# Replacements in a minibinder against malonic semialdehyde reductase

The target was malonic semialdehyde reductase from the Terrabacteria group.

Target sequence: MTNQVDQASVTATDIFTDRHTAYGFDGAPVSDAELARIYELAKFTPTAMNGQPLRVVFVRSEAGKQRLVPLLAEGNQAKSLSAPVVAILAADTEFHLNLPVTNPQMAGAKEWLDGDPDTRAVIAANNAWLQAGGFILAVRAAGLDAGPMTGFDNAGVDAEFFDGTALRSIMVVNIGHVADGGNFPRNPRLGFDQAVTLL

Starting binder: GISLKEFLRYLDELLKKYPVQRAFFKEVEPYFAGMSDEEAIDFVLKLIKVVAEPSAKDEEEKRDIEDFYEYFASQ

The predicted pose of the binder on its target:
Amino acid sequence: MTNQVDQASVTATDIFTDRHTAYGFDGAPVSDAELARIYELAKFTPTAMNGQPLRVVFVRSEAGKQRLVPLLAEGNQAKSLSAPVVAILAADTEFHLNLPVTNPQMAGAKEWLDGDPDTRAVIAANNAWLQAGGFILAVRAAGLDAGPMTGFDNAGVDAEFFDGTALRSIMVVNIGHVADGGNFPRNPRLGFDQAVTLL
Amino acid sequence: GISLKEFLRYLDELLKKYPVQRAFFKEVEPYFAGMSDEEAIDFVLKLIKVVAEPSAKDEEEKRDIEDFYEYFASQ
């Protein structure tokens, strides 16, 4: 029996309710095809202006982990060393350079944002975070398990991985197949009446 | 059998030498509130196997973690 059969049975329940944050992984490798599938799903997350500011670095090698892990908060280091893949998610603050391709109907948008880097940075960050939520769900939809975290040195990661670029890190995500016992018990969710108002 | 309190004292003796591991297992402790001692010990032992062992930085750390696991998993 192969992972392809498990992938074919992934449901909305599996994405939202049956899977939850993973801390320990079984050591099975994650293939290039699986990583490609994650992005092929994640890229359809809606963004303002179709701006698509999310950029992803998949860290898989021992050398790459030696560069990344010391920049994580101490409590995040062990679980990230144990994961087969660690993704760095970043916002591209120069996403507007792609707008002639990604939103050709919005004439002048690239030029407008050339002239307003503060507004551009806000749009990039907001929409990269929106895409990061979609990315976590895309990992689950691809039949994998995710362990997202924000406890890391953003400036250190940017200096180490994105020096000389317009990319700014927002999230780190461990990716793999969760091991037996590799989850924590799920914490409660707010009830409908606590989080929702119908008008 | 061993109580959770006694188990955690032995675990702390191991983890005093390995602060990165200690920092991770501090995140685990709040989840004991809904568990029996046996359940909590099993939960910790599984995380030692799937997080601590594969993240050990050198052979001394790996050996210490493996020895701890083997002793308590055989109980």

All structures and changes in binding described here were predicted by computation, not measured.

## Round 1: F32L+F43Q

F32L+F43Q, in the binder's binding region, was predicted to strongly favor binding. F43, on helix 3, had rested against target loop residues F184 and P185. Q43 kept the F184 contact, added one with target G181, and hydrogen-bonded to the backbone of G181 and N183. A glutamine amide can pair with exposed loop backbone as a phenyl ring cannot, which may explain the gain.

On helix 2, L32 grazed target F184, where F32 had made no stable contact. Binder Y31 also gained packing and a hydrogen bond with target Y23, although it lost target P185 and binder F24 lost target F184. The two replacements could not be credited separately, and both entered the baseline.

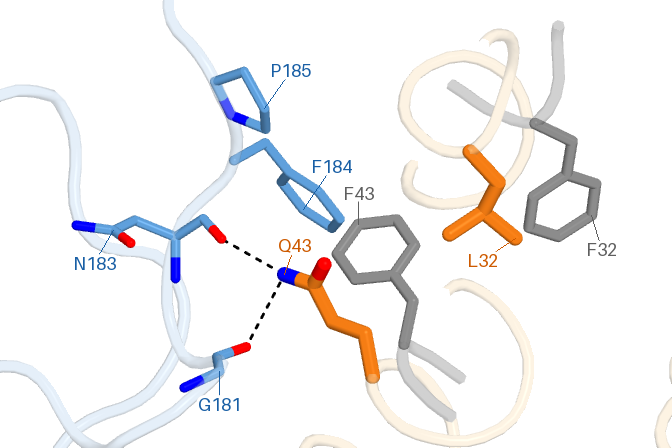
F43Q and F32L with target G181, N183, F184 and P185, with old side chains in gray, new ones in orange and target residues in blue. Here and below, any dashes link polar atoms that lie close in one sampled model; the text counts only contacts that most of the models share.

## Round 2: Q21Y+Y31M+L32F

For Q21Y+Y31M+L32F, the prediction was greatly reduced binding. On helix 2, Y21 and F32 sat more fully against target A78 and F184, respectively, than their predecessors had. M31 still touched F184 but lost the tyrosine's packing and hydrogen bond with target Y23, and binder V20 lost target Q77. The added hydrophobic contact apparently did not offset the other changes, and the baseline was kept.

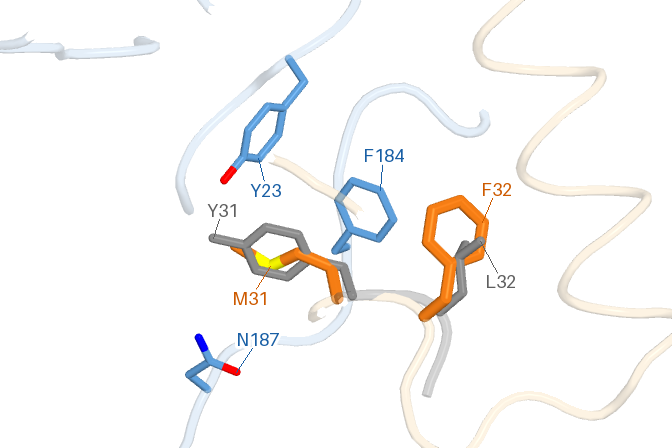
Y31M and L32F with target Y23, F184 and N187.

## Round 3: K46Y+L47K+V50T

What K46Y+L47K+V50T produced was much weaker predicted binding. The variant could not be placed reliably on the target. In the baseline, K46 formed a salt bridge with target D180, L47 lay against target F184, and V50 met target G24 and A179. Removing that charge pair while making two hydrophobic positions polar plausibly spoiled this face of helix 3. The variant was dropped.

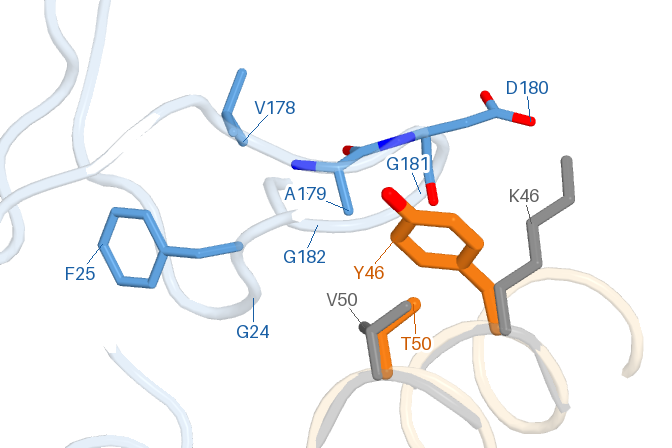
K46Y and V50T laid onto the baseline pose, with target G24, F25 and V178 to G182.

## Round 4: K62L+Y69R

Predicted affinity following K62L+Y69R was essentially unchanged. Both positions lay on helix 4, and neither had a lasting target contact before or after, consistent with the neutral result. Binder M35 settled against target P185 without evident benefit. Neither replacement was kept.

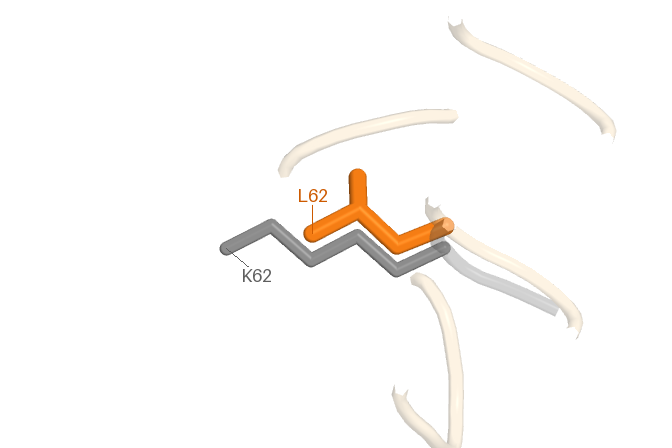
K62L, with no target residue close enough to be drawn.

## Round 5: V28I+S36T+Y69R

V28I+S36T+Y69R was predicted to favor binding. On helix 2, V28 had reached only target F184, whereas I28, one carbon larger, contacted both F184 and target Y23. Binder E27 lost its contact with target G75. Loop position 36 and helix 4 position 69 stayed clear of the target. Better filling of the space beside the two aromatic rings was the likeliest explanation, although V28I was not tested alone. All three replacements joined the baseline.

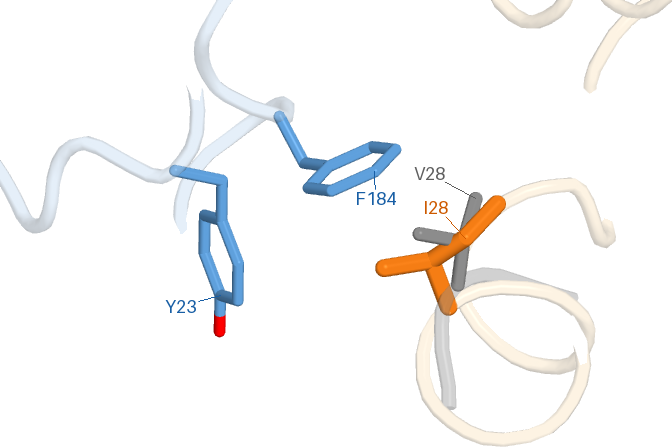
V28I with target Y23 and F184.

## Round 6: L32Y+Q43M

The prediction for L32Y+Q43M was a large reduction in binding. M43 still lay against target F184 but lost the G181 contact and the hydrogen bonds to the target backbone at G181 and N183. Y32 gave up the leucine's light touch on F184. Methionine resembles glutamine in length but lacks its amide, so the result suggested that polar pairing mattered at position 43. The baseline stood.

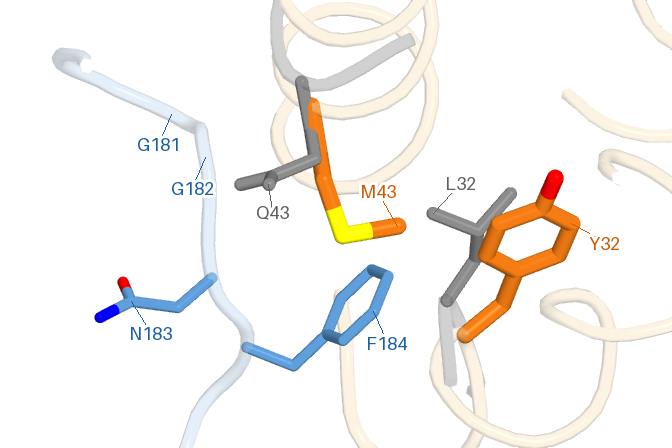
Q43M and L32Y with target G181, G182, N183 and F184.

## Round 7: F24Q+L32I+K46R

F24Q+L32I+K46R produced far weaker predicted binding. No dependable bound structure emerged. F24, on helix 2, had packed against target K79, and glutamine offers much less nonpolar surface to a lysine's aliphatic stem. The other changes were conservative but affected the side chains beside target F184 and D180, so the cause remained uncertain. None was retained.

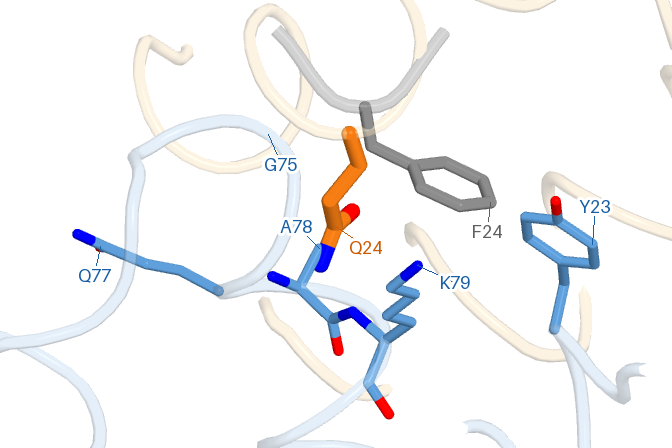
F24Q laid onto the baseline pose, with target Y23, G75, Q77, A78 and K79.

## Round 8: V20T+L47H+V51W

Affinity following V20T+L47H+V51W was computed to be much lower. The model found no convincing binding position. V20 on helix 2 and V51 on helix 3 had sat against the target helix, at Q77/A78 and A78/K79 respectively, while L47 met target F184. Tryptophan may have been too bulky for a valine's place, and threonine and histidine brought polar atoms into hydrophobic contacts. The baseline was unchanged.

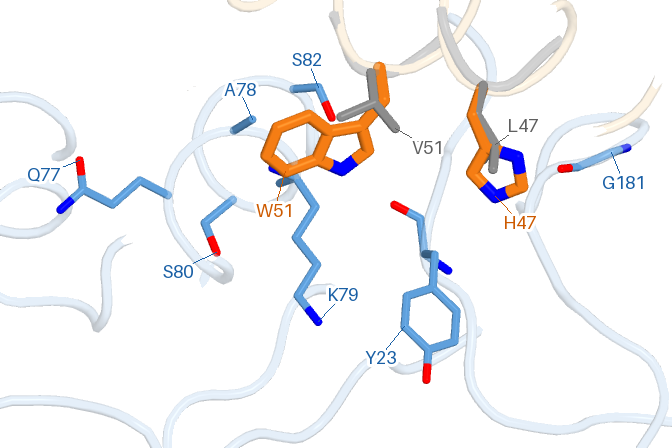
V51W and L47H laid onto the baseline pose, with target Y23, Q77 to S80, S82 and G181.

## Round 9: L32D+L47I

L32D+L47I, within the binding region, was predicted to strongly disfavor binding. The arrangement of the complex became uncertain. Both leucines had touched target F184, L32 only lightly. Aspartate would put a charge near that ring, while isoleucine branches closer to the backbone and might fit differently. Both were discarded.

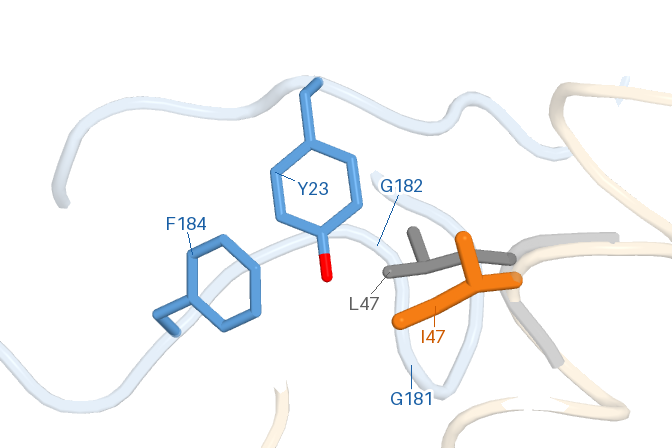
L47I with target Y23, G181, G182 and F184.

## Round 10: V20I+I28V+G34A

For V20I+I28V+G34A, the predicted effect was sharply reduced binding. No trustworthy complex was obtained. I28V removed the side chain that had reached target Y23, V20I added bulk against target Q77 and A78, and G34A restricted a binder loop with no persistent target contact. Since V28 had been compatible with a bound structure earlier, that reversion alone seemed an insufficient explanation. The baseline remained.

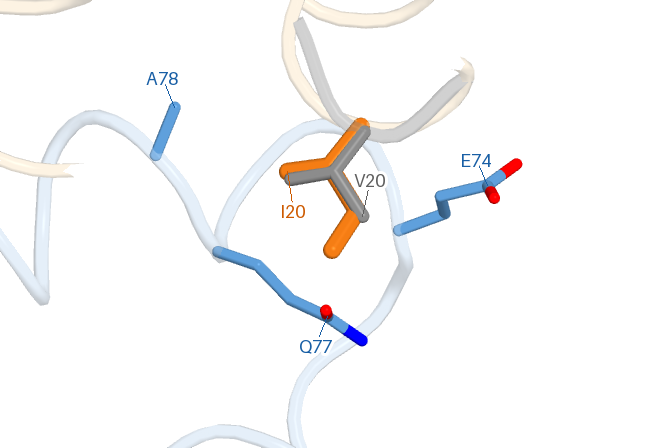
V20I laid onto the baseline pose, with target E74, Q77 and A78.

## Round 11: M35E+V50F

What M35E+V50F produced was weaker predicted binding. V50 had fitted against target G24 and A179, whereas F50 contacted A179 and target D26, suggesting that the ring was too large for the same spot. In the binder loop, E35 kept a faint contact with target P185 but not the methionine's with F184. Binder Y31 lost its hydrogen bond to target Y23, and binder K46 lost target G181. The pair was not kept.

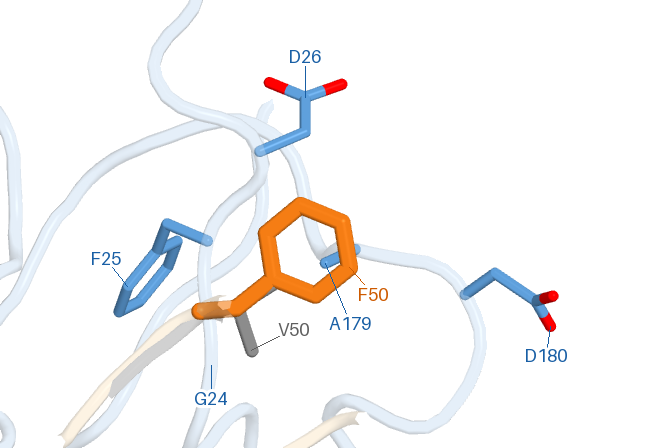
V50F with target G24, F25, D26, A179 and D180.

## Round 12: L47I+V51L

Modelled affinity following L47I+V51L turned out much lower. Both helix 3 positions kept their partners, target F184 for I47 and target A78 and K79 for L51, and both also reached target Y23. However, binder I28 lost its packing on Y23, binder Y31 lost its hydrogen bond to it, and binder Q43 lost its bond to the target N183 backbone. The new side chains may have crowded Y23 and unsettled the surrounding fit. The baseline was retained.

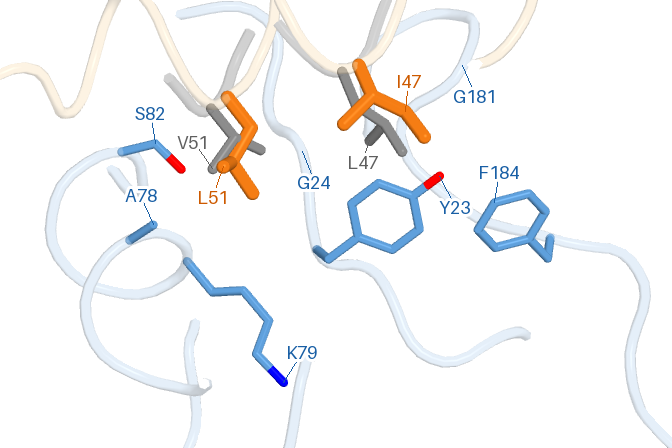
V51L and L47I with target Y23, G24, A78, K79, S82, G181 and F184.

## Round 13: L47F+S55P

L47F+S55P, on the binding face of helix 3, was predicted to heavily disfavor binding. The binder had no well-defined position on the target. Phenylalanine needs more room than L47 had occupied beside target F184. S55 had rested on target A78 and L81, and proline there, directly after binder P54, could have distorted the helix. Neither was carried forward.

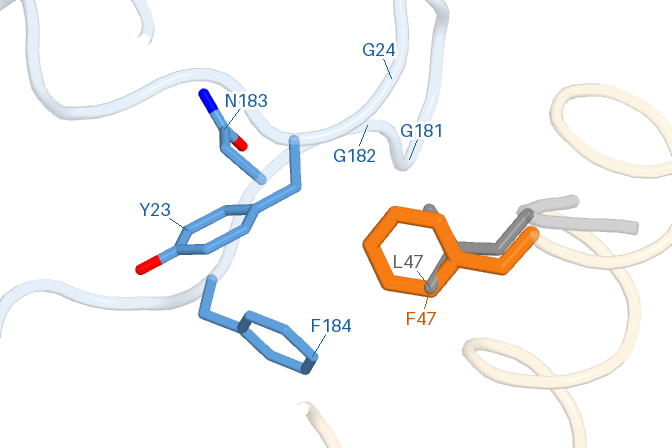
L47F with target Y23, G24 and G181 to F184.

## Round 14: K46L+V51G

The prediction for K46L+V51G was far poorer binding. Its bound structure could not be modelled with confidence. Leucine could not replace the lysine's salt bridge to target D180. Glycine removed the side chain that had met target A78 and K79, and it also tends to destabilize helices. Either could have contributed, and the baseline stood.

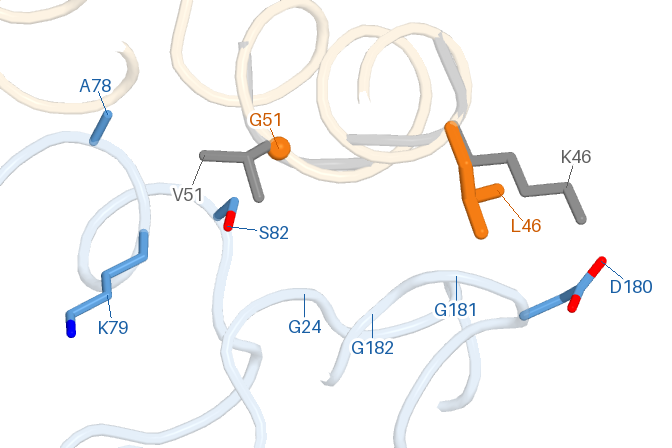
K46L and V51G laid onto the baseline pose, with target G24, A78, K79, S82 and D180 to G182.

## Round 15: F24L+Q43Y+V50I

F24L+Q43Y+V50I yielded much weaker predicted binding. Y43 only brushed target G181, N183 and F184, without the glutamine's backbone hydrogen bonds. L24 contacted target A78 in place of K79, while I50 kept the valine's partners. Binder E27 gained a salt bridge to target K79, but binder Y31 lost its hydrogen bond to target Y23 and binder K46 lost target G181. As in round 6, the missing amide at position 43 was a plausible cause. The variant was set aside.

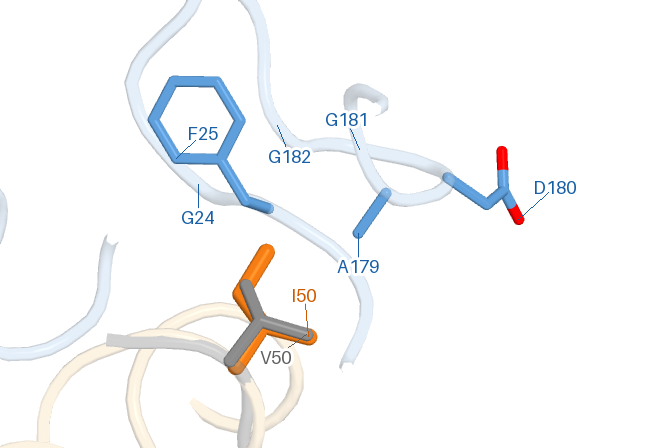
V50I with target G24, F25 and A179 to G182.

## Round 16: L32E+M35F+K46R

Predicted affinity following L32E+M35F+K46R was far lower. R46 preserved the salt bridge to target D180 and the contact with G181. E32 no longer touched the target, and F35 lay against target P185 but left F184. Binder Y31 lost both its F184 contact and its hydrogen bond to target Y23. Thinner hydrophobic cover around F184 may therefore have mattered more than the exchange of lysine for arginine. The baseline was kept.

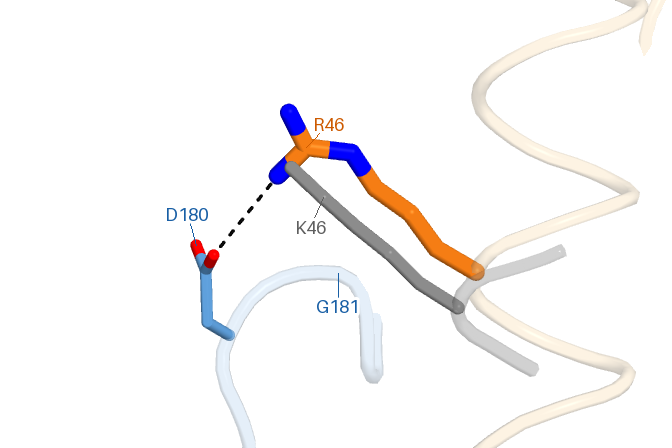
K46R with target D180 and G181.

## Round 17: I28M+Y31H

I28M+Y31H, in the binding region, was predicted to have a roughly neutral influence on binding. M28 contacted target Y23 and F184, as I28 had. H31 kept F184 but lost both packing and hydrogen bonding with Y23, while binder E27 and M35 gained contacts with target G75 and F184, respectively. The Y31 hydrogen bond thus seemed dispensable here, cautioning against blaming earlier declines on its loss alone. The baseline was not replaced.

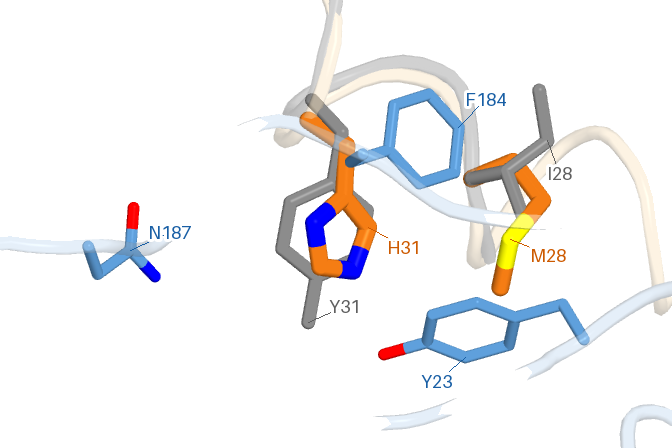
Y31H and I28M with target Y23, F184 and N187.

## Final design and target preferences

The best design was the round 5 baseline, carrying V28I+F32L+S36T+F43Q+Y69R. It had a confidently modelled interface and was predicted to bind far better than the starting binder.

Final binder: GISLKEFLRYLDELLKKYPVQRAFFKEIEPYLAGMTDEEAIDQVLKLIKVVAEPSAKDEEEKRDIEDFREYFASQ

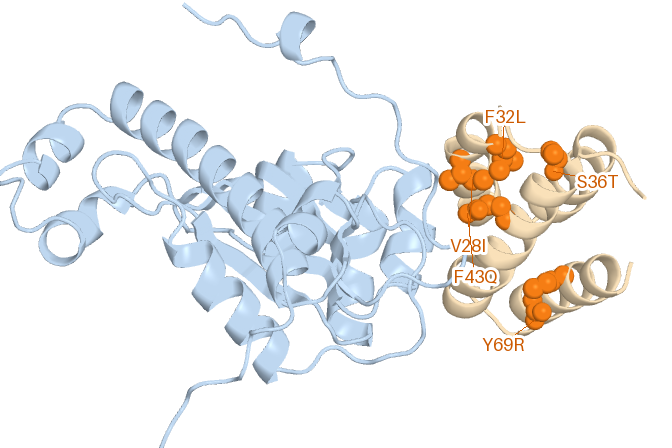
The final complex, with the target in pale blue, the binder in pale orange and side chains that differ from the start as orange spheres.

Because replacements were always combined, preferences at single positions remained inferences. Around target Y23 and F184, the predictions favored close hydrophobic packing from the binder: isoleucine at 28, tyrosine at 31, and leucine at 32 and 47. Methionine at 28 with histidine at 31 served about equally well. Along the target loop from D180 to N183, they favored glutamine at binder position 43 to pair with the backbone, and lysine at 46 to meet D180.

Against the target helix from E74 to S82, the favored binder surface kept compact V20 and V51 and aromatic F24, flanked by A23, P54 and S55. Binder V50 suited the spot at target G24 and A179. The predictions argued against variants that lost the amide at 43 or the positive charge at 46, put acidic residues at 32 or 35, resized the contacting valines, or replaced L47, even with isoleucine.